# Mutating a helical minibinder against CheD

The starting design is a 67-residue minibinder that lays two helices against its target, the probable chemoreceptor glutamine deamidase CheD from Spartinivicinus.

Target sequence: MVVERSTPNSLKKMDCQEAAEVKVVKLLPGEVYSSSEHEDIVTILGSCVATCLWDPIAKVGGMNHFMLPEAKKQIKLSSISVNQSSVRMLMGRYGNFAMFYLIESLLKKGAHLHNLQAKLFGGAKMIKHMSDIGKINAEFAISYLKEAEIPIIASHLFGNNARKIVFESRTGVVKIRELSSVYQV

Starting binder: MSKKEEKKLRKIIREALREAMEMLMLEIKELIKQYKENPSDDIKEAIEFLIEYYLTLEKELEKNADS

Co-folded model of the target and the binder:
């Protein structure tokens, strides 16, 4: 667990006692969360991909977590059934819907599309002899963001290891811990 | 959406969920192997997250079952 803890007199981490009150949101596959508050969004990724979008002007960020690439083309975003609340969580496990829901959530919180910056994580190939769904997921996310003209300013993709990420929604900072080591981005 | 279109959608979703669950199970097994070689709280937490992911998908698969 990556949590800043204060010690008496050594850190002005009386602000870290405030950070110890920082809300932590655990994000599961298909979920989307965005916030302008001082919150940490946490997830763990094997072959799945998380997209972190941040508006540095509006100071709002959000994250999705998808595990399946693009839904088949007969399942379209314009379909009324895929926009109903009972279906949205199910479809959010697909990359194209996960991206739509994340952007939608951020715009509702005051983000502007042209300000968004992206960071991408996950897409590992943990199983040598199987198809590389992690690569497919990551390449989908990269292509989607390029078409949407949202710059990818950082990424930690591919490889063979699971990773834990913590996204600070108000600052856009992502901390990374790969299973064999700890990284910060 | 017609009932026929709904059945087709549910079938596509069920197939995708099964594929995701198979991959998750293999990833969980790999993490367990890594844990046995080098126990750590981080690997344990990852196993617990992925098991939770698997169980969530299993519940969704049951909701979309034709049984």
């Amino acid at each position: 667990m990556v949590v800043e803890r204060s010690t008496p007199n050594s850190l002005k981490k009386m602000d870290c006692q405030e950070a110890a009150e920082v809300k932590v949101v655990k994000l599961l596959p298909g979920e989307v969360y965005s916030s302008s508050e001082h919150e940490d969004i946490v997830t763990i990724l094997g072959s799945c991909v998380a997209t972190c979008l941040w508006d540095p002007i509006a100071k709002v960020g959000g994250m999705n977590h998808f595990m399946l690439p693009e839904a088949k083309k007969q399942i379209k975003l314009s379909s009324i059934s895929v926009n109903q609340s009972s279906v949205r969580m199910l479809m959010g496990r697909y990359g194209n819907f996960a991206m739509f829901y994340l952007i939608e959530s951020l715009l509702k919180k005051g983000a502007h599309l042209h300000n968004l910056q992206a960071k991408l994580f996950g897409g590992a190939k943990m199983i040598k002899h199987m198809s590389d769904i992690g690569k497919i997921n990551a390449e989908f996310a990269i292509s989607y963001l390029k078409e949407a003209e949202i710059p990818i300013i950082a990424s930690h993709l591919f490889g063979n290891n699971a990773r834990k990420i913590v996204f600070e929604s108000r600052t856009g900072v992502v901390k990374i811990r790969e299973l064999s080591s700890v990284y910060q981005v | 959406m017609s009932k026929k279109e709904e059945k087709k959608l549910r079938k596509i979703i069920r197939e995708a969920l099964r594929e995701a669950m198979e991959m998750l199970m293999l990833e969980i097994k790999e993490l367990i192997k890594q844990y046995k070689e080098n126990p750590s709280d981080d690997i344990k937490e990852a196993i617990e997250f992925l098991i939770e992911y698997y169980l969530t998908l299993e519940k969704e698969l049951e909701k979309n079952a034709d049984s």

Helix 1 presents a mostly nonpolar face to the target's I75, L90, M67 and the loop around M126. Helix 2 covers the target's L28 and I44 and forms salt bridges with K26, K164 and R177.

All structures and binding effects here are computed and would need testing in the laboratory. Each mutant is compared with the baseline, the best design up to that point.

## E27→D

Summary for E27→D: a large predicted setback. In helix 1, E27 hydrogen-bonds to the side chain and backbone of the target's S47 and rests against M126. Aspartate keeps the charge but is one methylene shorter, so it may fall short of S47. The mutant cannot be placed reliably on the target, leaving that explanation tentative.

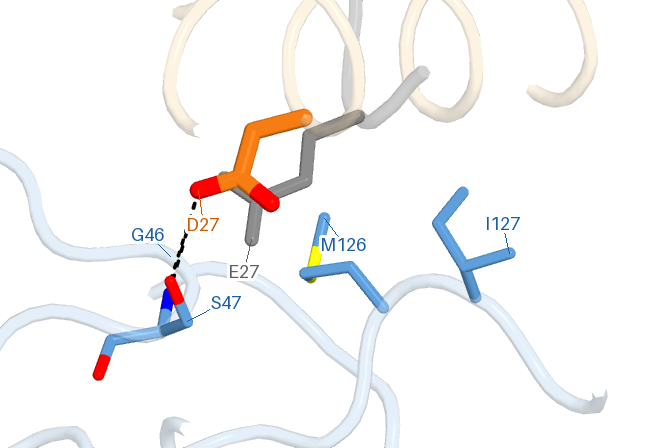
E27→D near the target's S47 and M126, with the old side chain gray, the new one orange and target residues blue. In every panel, a dashed line is a polar contact in that particular model; a bond that most other predictions lack is treated as absent in the text.

## Q34→P

Q34→P is worth a look, because it impairs predicted binding. Q34 has no consistent target contact, and proline only grazes the target's S180. Farther back along helix 1, L17 loses the target's L90. Proline lacks a backbone NH for helical hydrogen bonding, so it probably disturbs the helix.

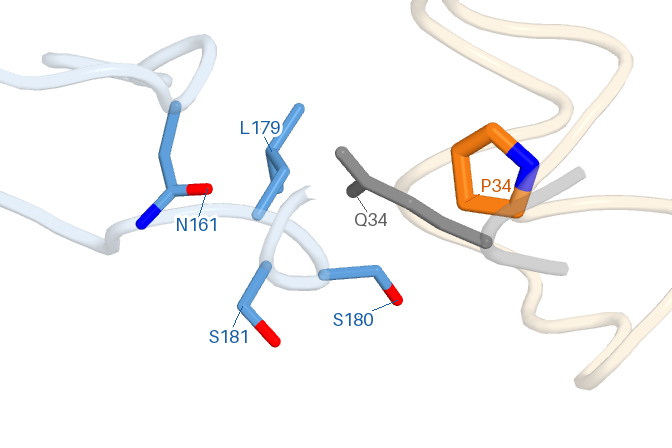
Q34→P beside the target's L179, S180 and S181.

## Y53→D

So, Y53→D versus the baseline: the mutant is predicted to bind much tighter. In helix 2, tyrosine lies against the target's L28, P29 and H65 and hydrogen-bonds to T43 and the I44 backbone. Aspartate keeps only P29 but adds a salt bridge to the target's R93. The binder's F49 now reaches L28, while E19 and M23 meet L68. Both the charge pair and the freed space may contribute. This mutant becomes the baseline.

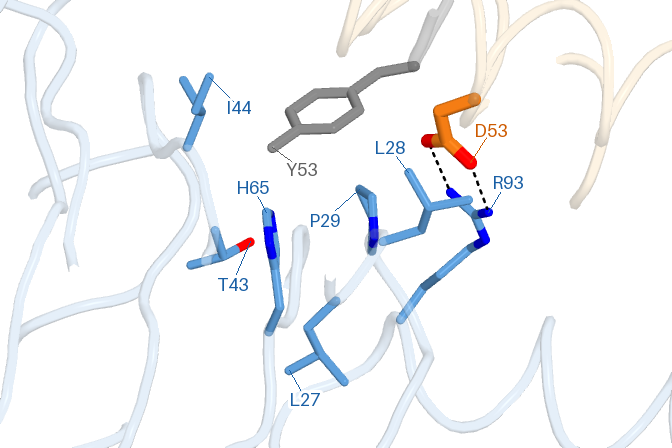
Y53→D among the target's L28, P29, H65 and R93.

## F49→S

F49→S yields a binder expected to grip the target far less firmly than the baseline. This helix 2 ring nestles among the target's K26, L27, L28, P29, I44 and H65, whereas serine reaches only I44. The binder repositions, and its D53 loses the bridge to R93. The ring appears to anchor the helix.

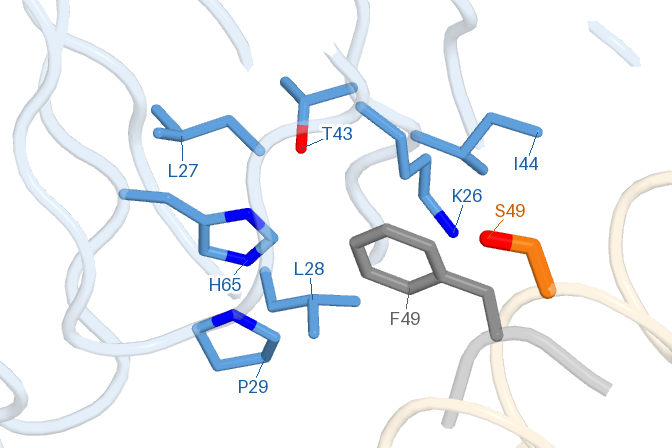
F49→S with the target's K26, L28, P29, I44 and H65.

## A20→F

Flagging A20→F: predicted to be much tighter than the baseline. In helix 1, alanine touches only the target's M67. Phenylalanine also reaches L68, L90, R93 and Y94, apparently filling a largely hydrophobic hollow. The binder's I13 gains the target's S86 and V87, and E60 hydrogen-bonds to S86. F20 joins D53 in the baseline.

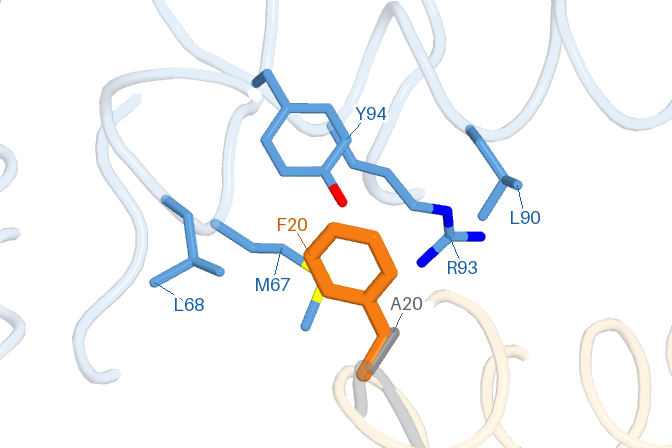
A20→F among the target's M67, L68, L90, R93 and Y94.

## E30→Q

Summary for E30→Q: a neutral change in predicted binding. Either side chain on helix 1 merely brushes the target's M126 and I127, so the charge seems dispensable. The baseline keeps E30.

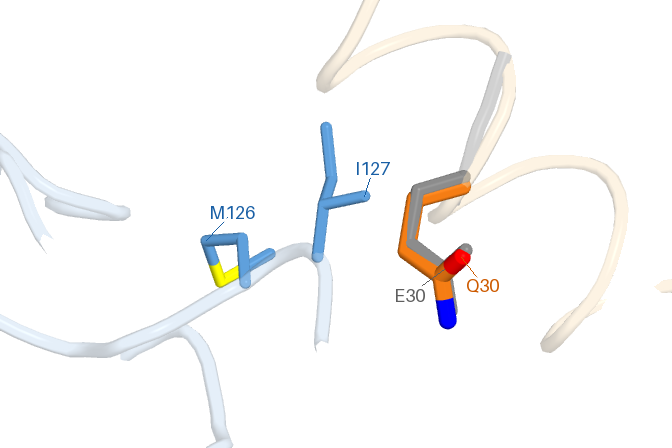
E30→Q beside the target's M126 and I127.

## N38→K

N38→K is worth a look, because it hardly moves predicted binding. Asparagine, in the loop between the helices, rests on the target's S181. Lysine only skims that residue and forms no salt bridge. N38 stays.

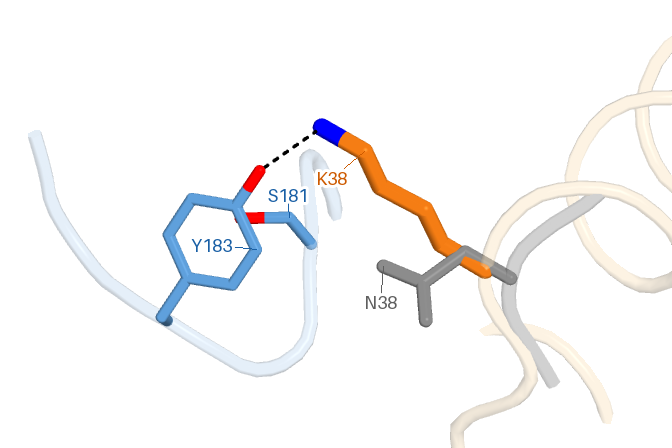
N38→K near the target's S181 and Y183.

## I43→H

So, I43→H versus the baseline: they are predicted to bind about equally. In helix 2, isoleucine grazes the target's L179 and S181. Histidine sits more closely against L179, but this peripheral contact seems to add little, and I43 remains.

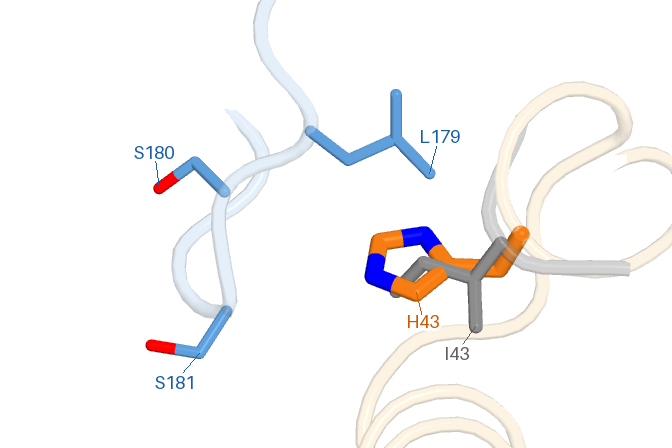
I43→H beside the target's L179, S180 and S181.

## F20→E

F20→E yields a binder expected to hold the target far less firmly than the baseline. Glutamate forms a salt bridge with the target's R93 but gives up the ring's contacts with M67, L68, L90 and Y94. The binder's M23 also loses M67 and L68. A charge pair seems a poor exchange for this nonpolar packing.

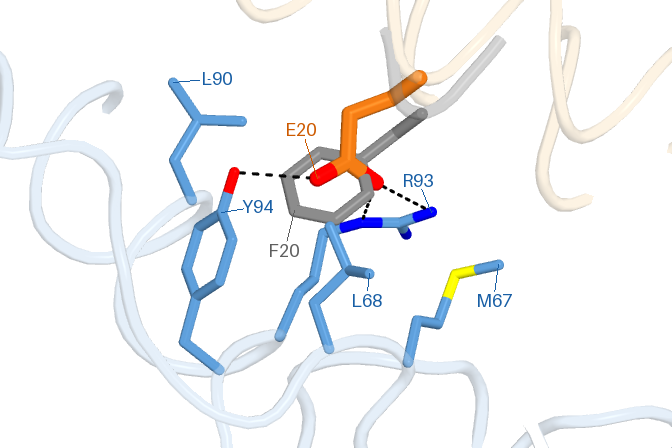
F20→E with the target's M67, L68, L90, R93 and Y94.

## E45→W

Flagging E45→W: probably indistinguishable from the baseline in predicted binding. On helix 2, glutamate touches the target's I44 and pairs with K164. Tryptophan keeps contact with both and adds K26 and V42, but forfeits the salt bridge. Gains and losses may cancel, and E45 is retained.

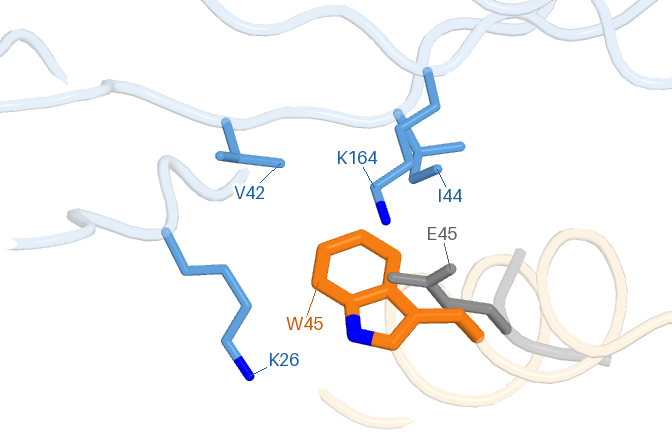
E45→W among the target's K26, V42, I44 and K164.

## N38→F

Summary for N38→F: another neutral change by prediction. The loop residue trades the target's S181 for V182, while the binder's E52 loses the target's L28. Taken with the lysine result, this suggests a tolerant position. The baseline stands.

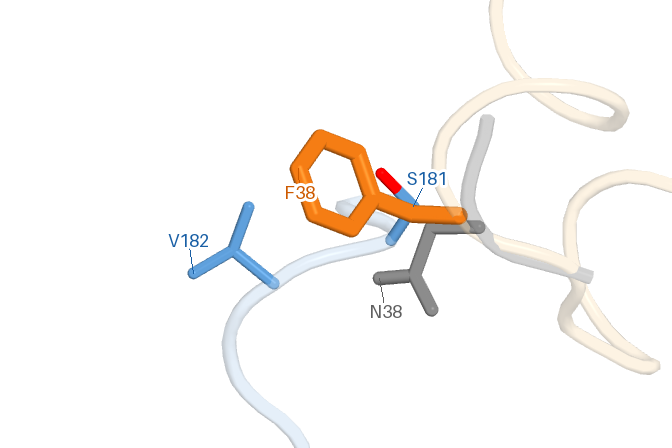
N38→F beside the target's S181 and V182.

## I13→L

I13→L is worth a look, because it severely impairs predicted binding. In helix 1, isoleucine fits against the target's S86, V87 and L90. Leucine keeps L90 but otherwise meets I75, M91 and Y94. The binder settles differently, and its F20 loses L90 and R93. These side chains are isomers, so the position of the branch probably matters.

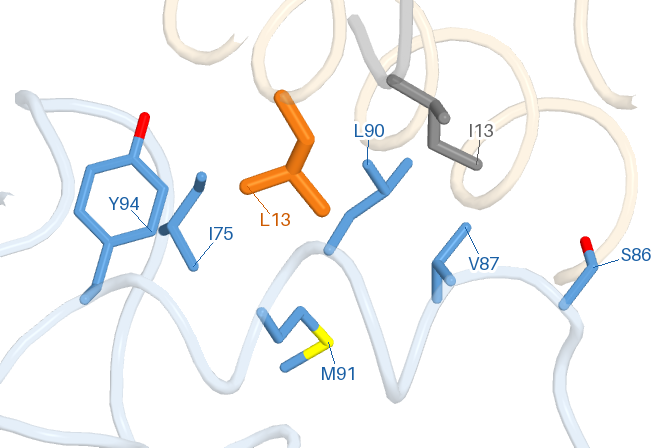
I13→L with the target's I75, S86, V87, L90, M91 and Y94.

## F20→S

So, F20→S versus the baseline: the mutant is predicted to bind much more weakly. Serine only just reaches the target's M67 and R93, presumably leaving the hollow unfilled. A new hydrogen bond from the binder's E19 to the target's Y94 does not compensate.

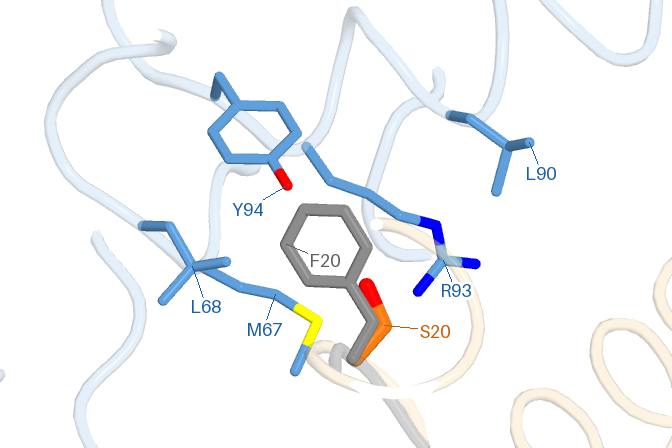
F20→S among the target's M67, L68, L90, R93 and Y94.

## L26→I

L26→I yields a binder expected to grip about as firmly as the baseline. Both isomers lie against the target's I127 and M130, so this part of helix 1 seems less sensitive to branching than position 13. L26 is kept.

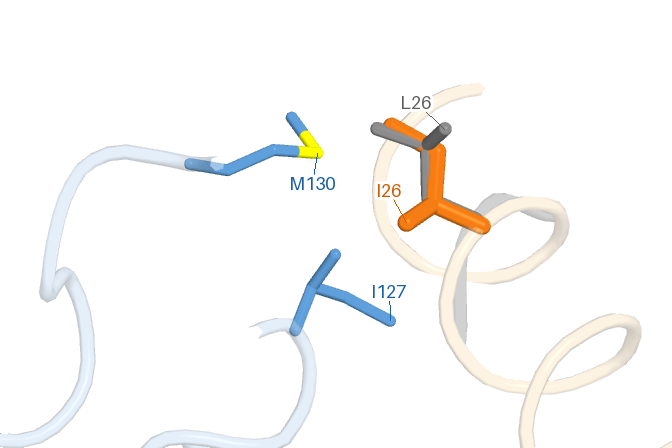
L26→I beside the target's I127 and M130.

## F20→Q

Flagging F20→Q: probably looser than the baseline, according to the prediction. Glutamine retains the target's M67 and R93 and hydrogen-bonds to R93 and Y94, but loses L68 and L90. The penalty is clear, though smaller than with glutamate or serine. Being uncharged and longer than serine, glutamine may partly occupy the hollow without the cost of burying a charge.

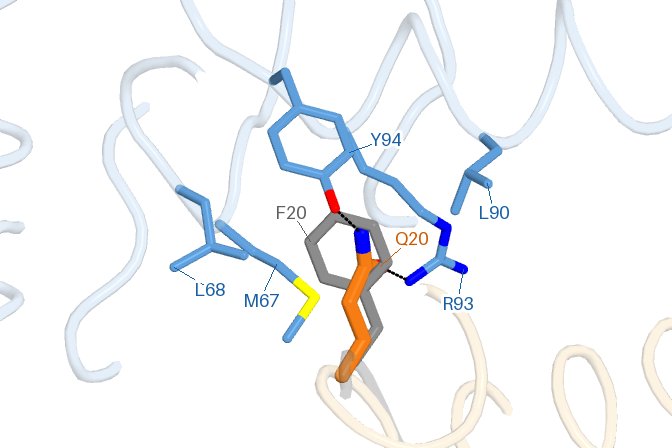
F20→Q with the target's M67, L68, L90, R93 and Y94.

## The resulting design

The best design overall carries A20→F/Y53→D. It is predicted to bind far better than the starting design, and its interface is modelled with confidence.

Final binder: MSKKEEKKLRKIIREALREFMEMLMLEIKELIKQYKENPSDDIKEAIEFLIEDYLTLEKELEKNADS

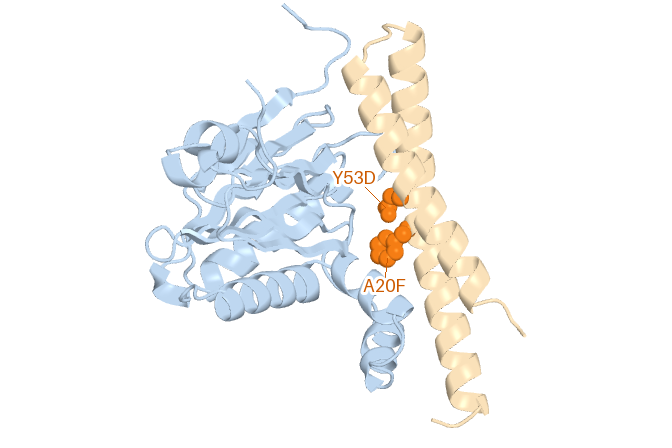
The final complex, with the target pale blue, the binder pale orange and the side chains that differ from the start as orange spheres.

## What this target wants

The predictions favor a large hydrophobic ring on each binder helix: F20 among the target's M67, L68, L90, R93 and Y94, and F49 over L28, P29, I44 and H65. They also favor β-branched isoleucine at position 13, against the target's S86, V87 and L90.

Among polar groups, they favor glutamate at binder position 27, long enough to reach the target's S47, and aspartate over tyrosine at 53, where it pairs with R93. Binder positions 26, 30, 38, 43 and 45 tolerate the replacements tried, with no predicted gain.

The changes to avoid, by these predictions, are small or polar residues at 20, serine at 49, proline at 34, and the seemingly conservative E27→D and I13→L.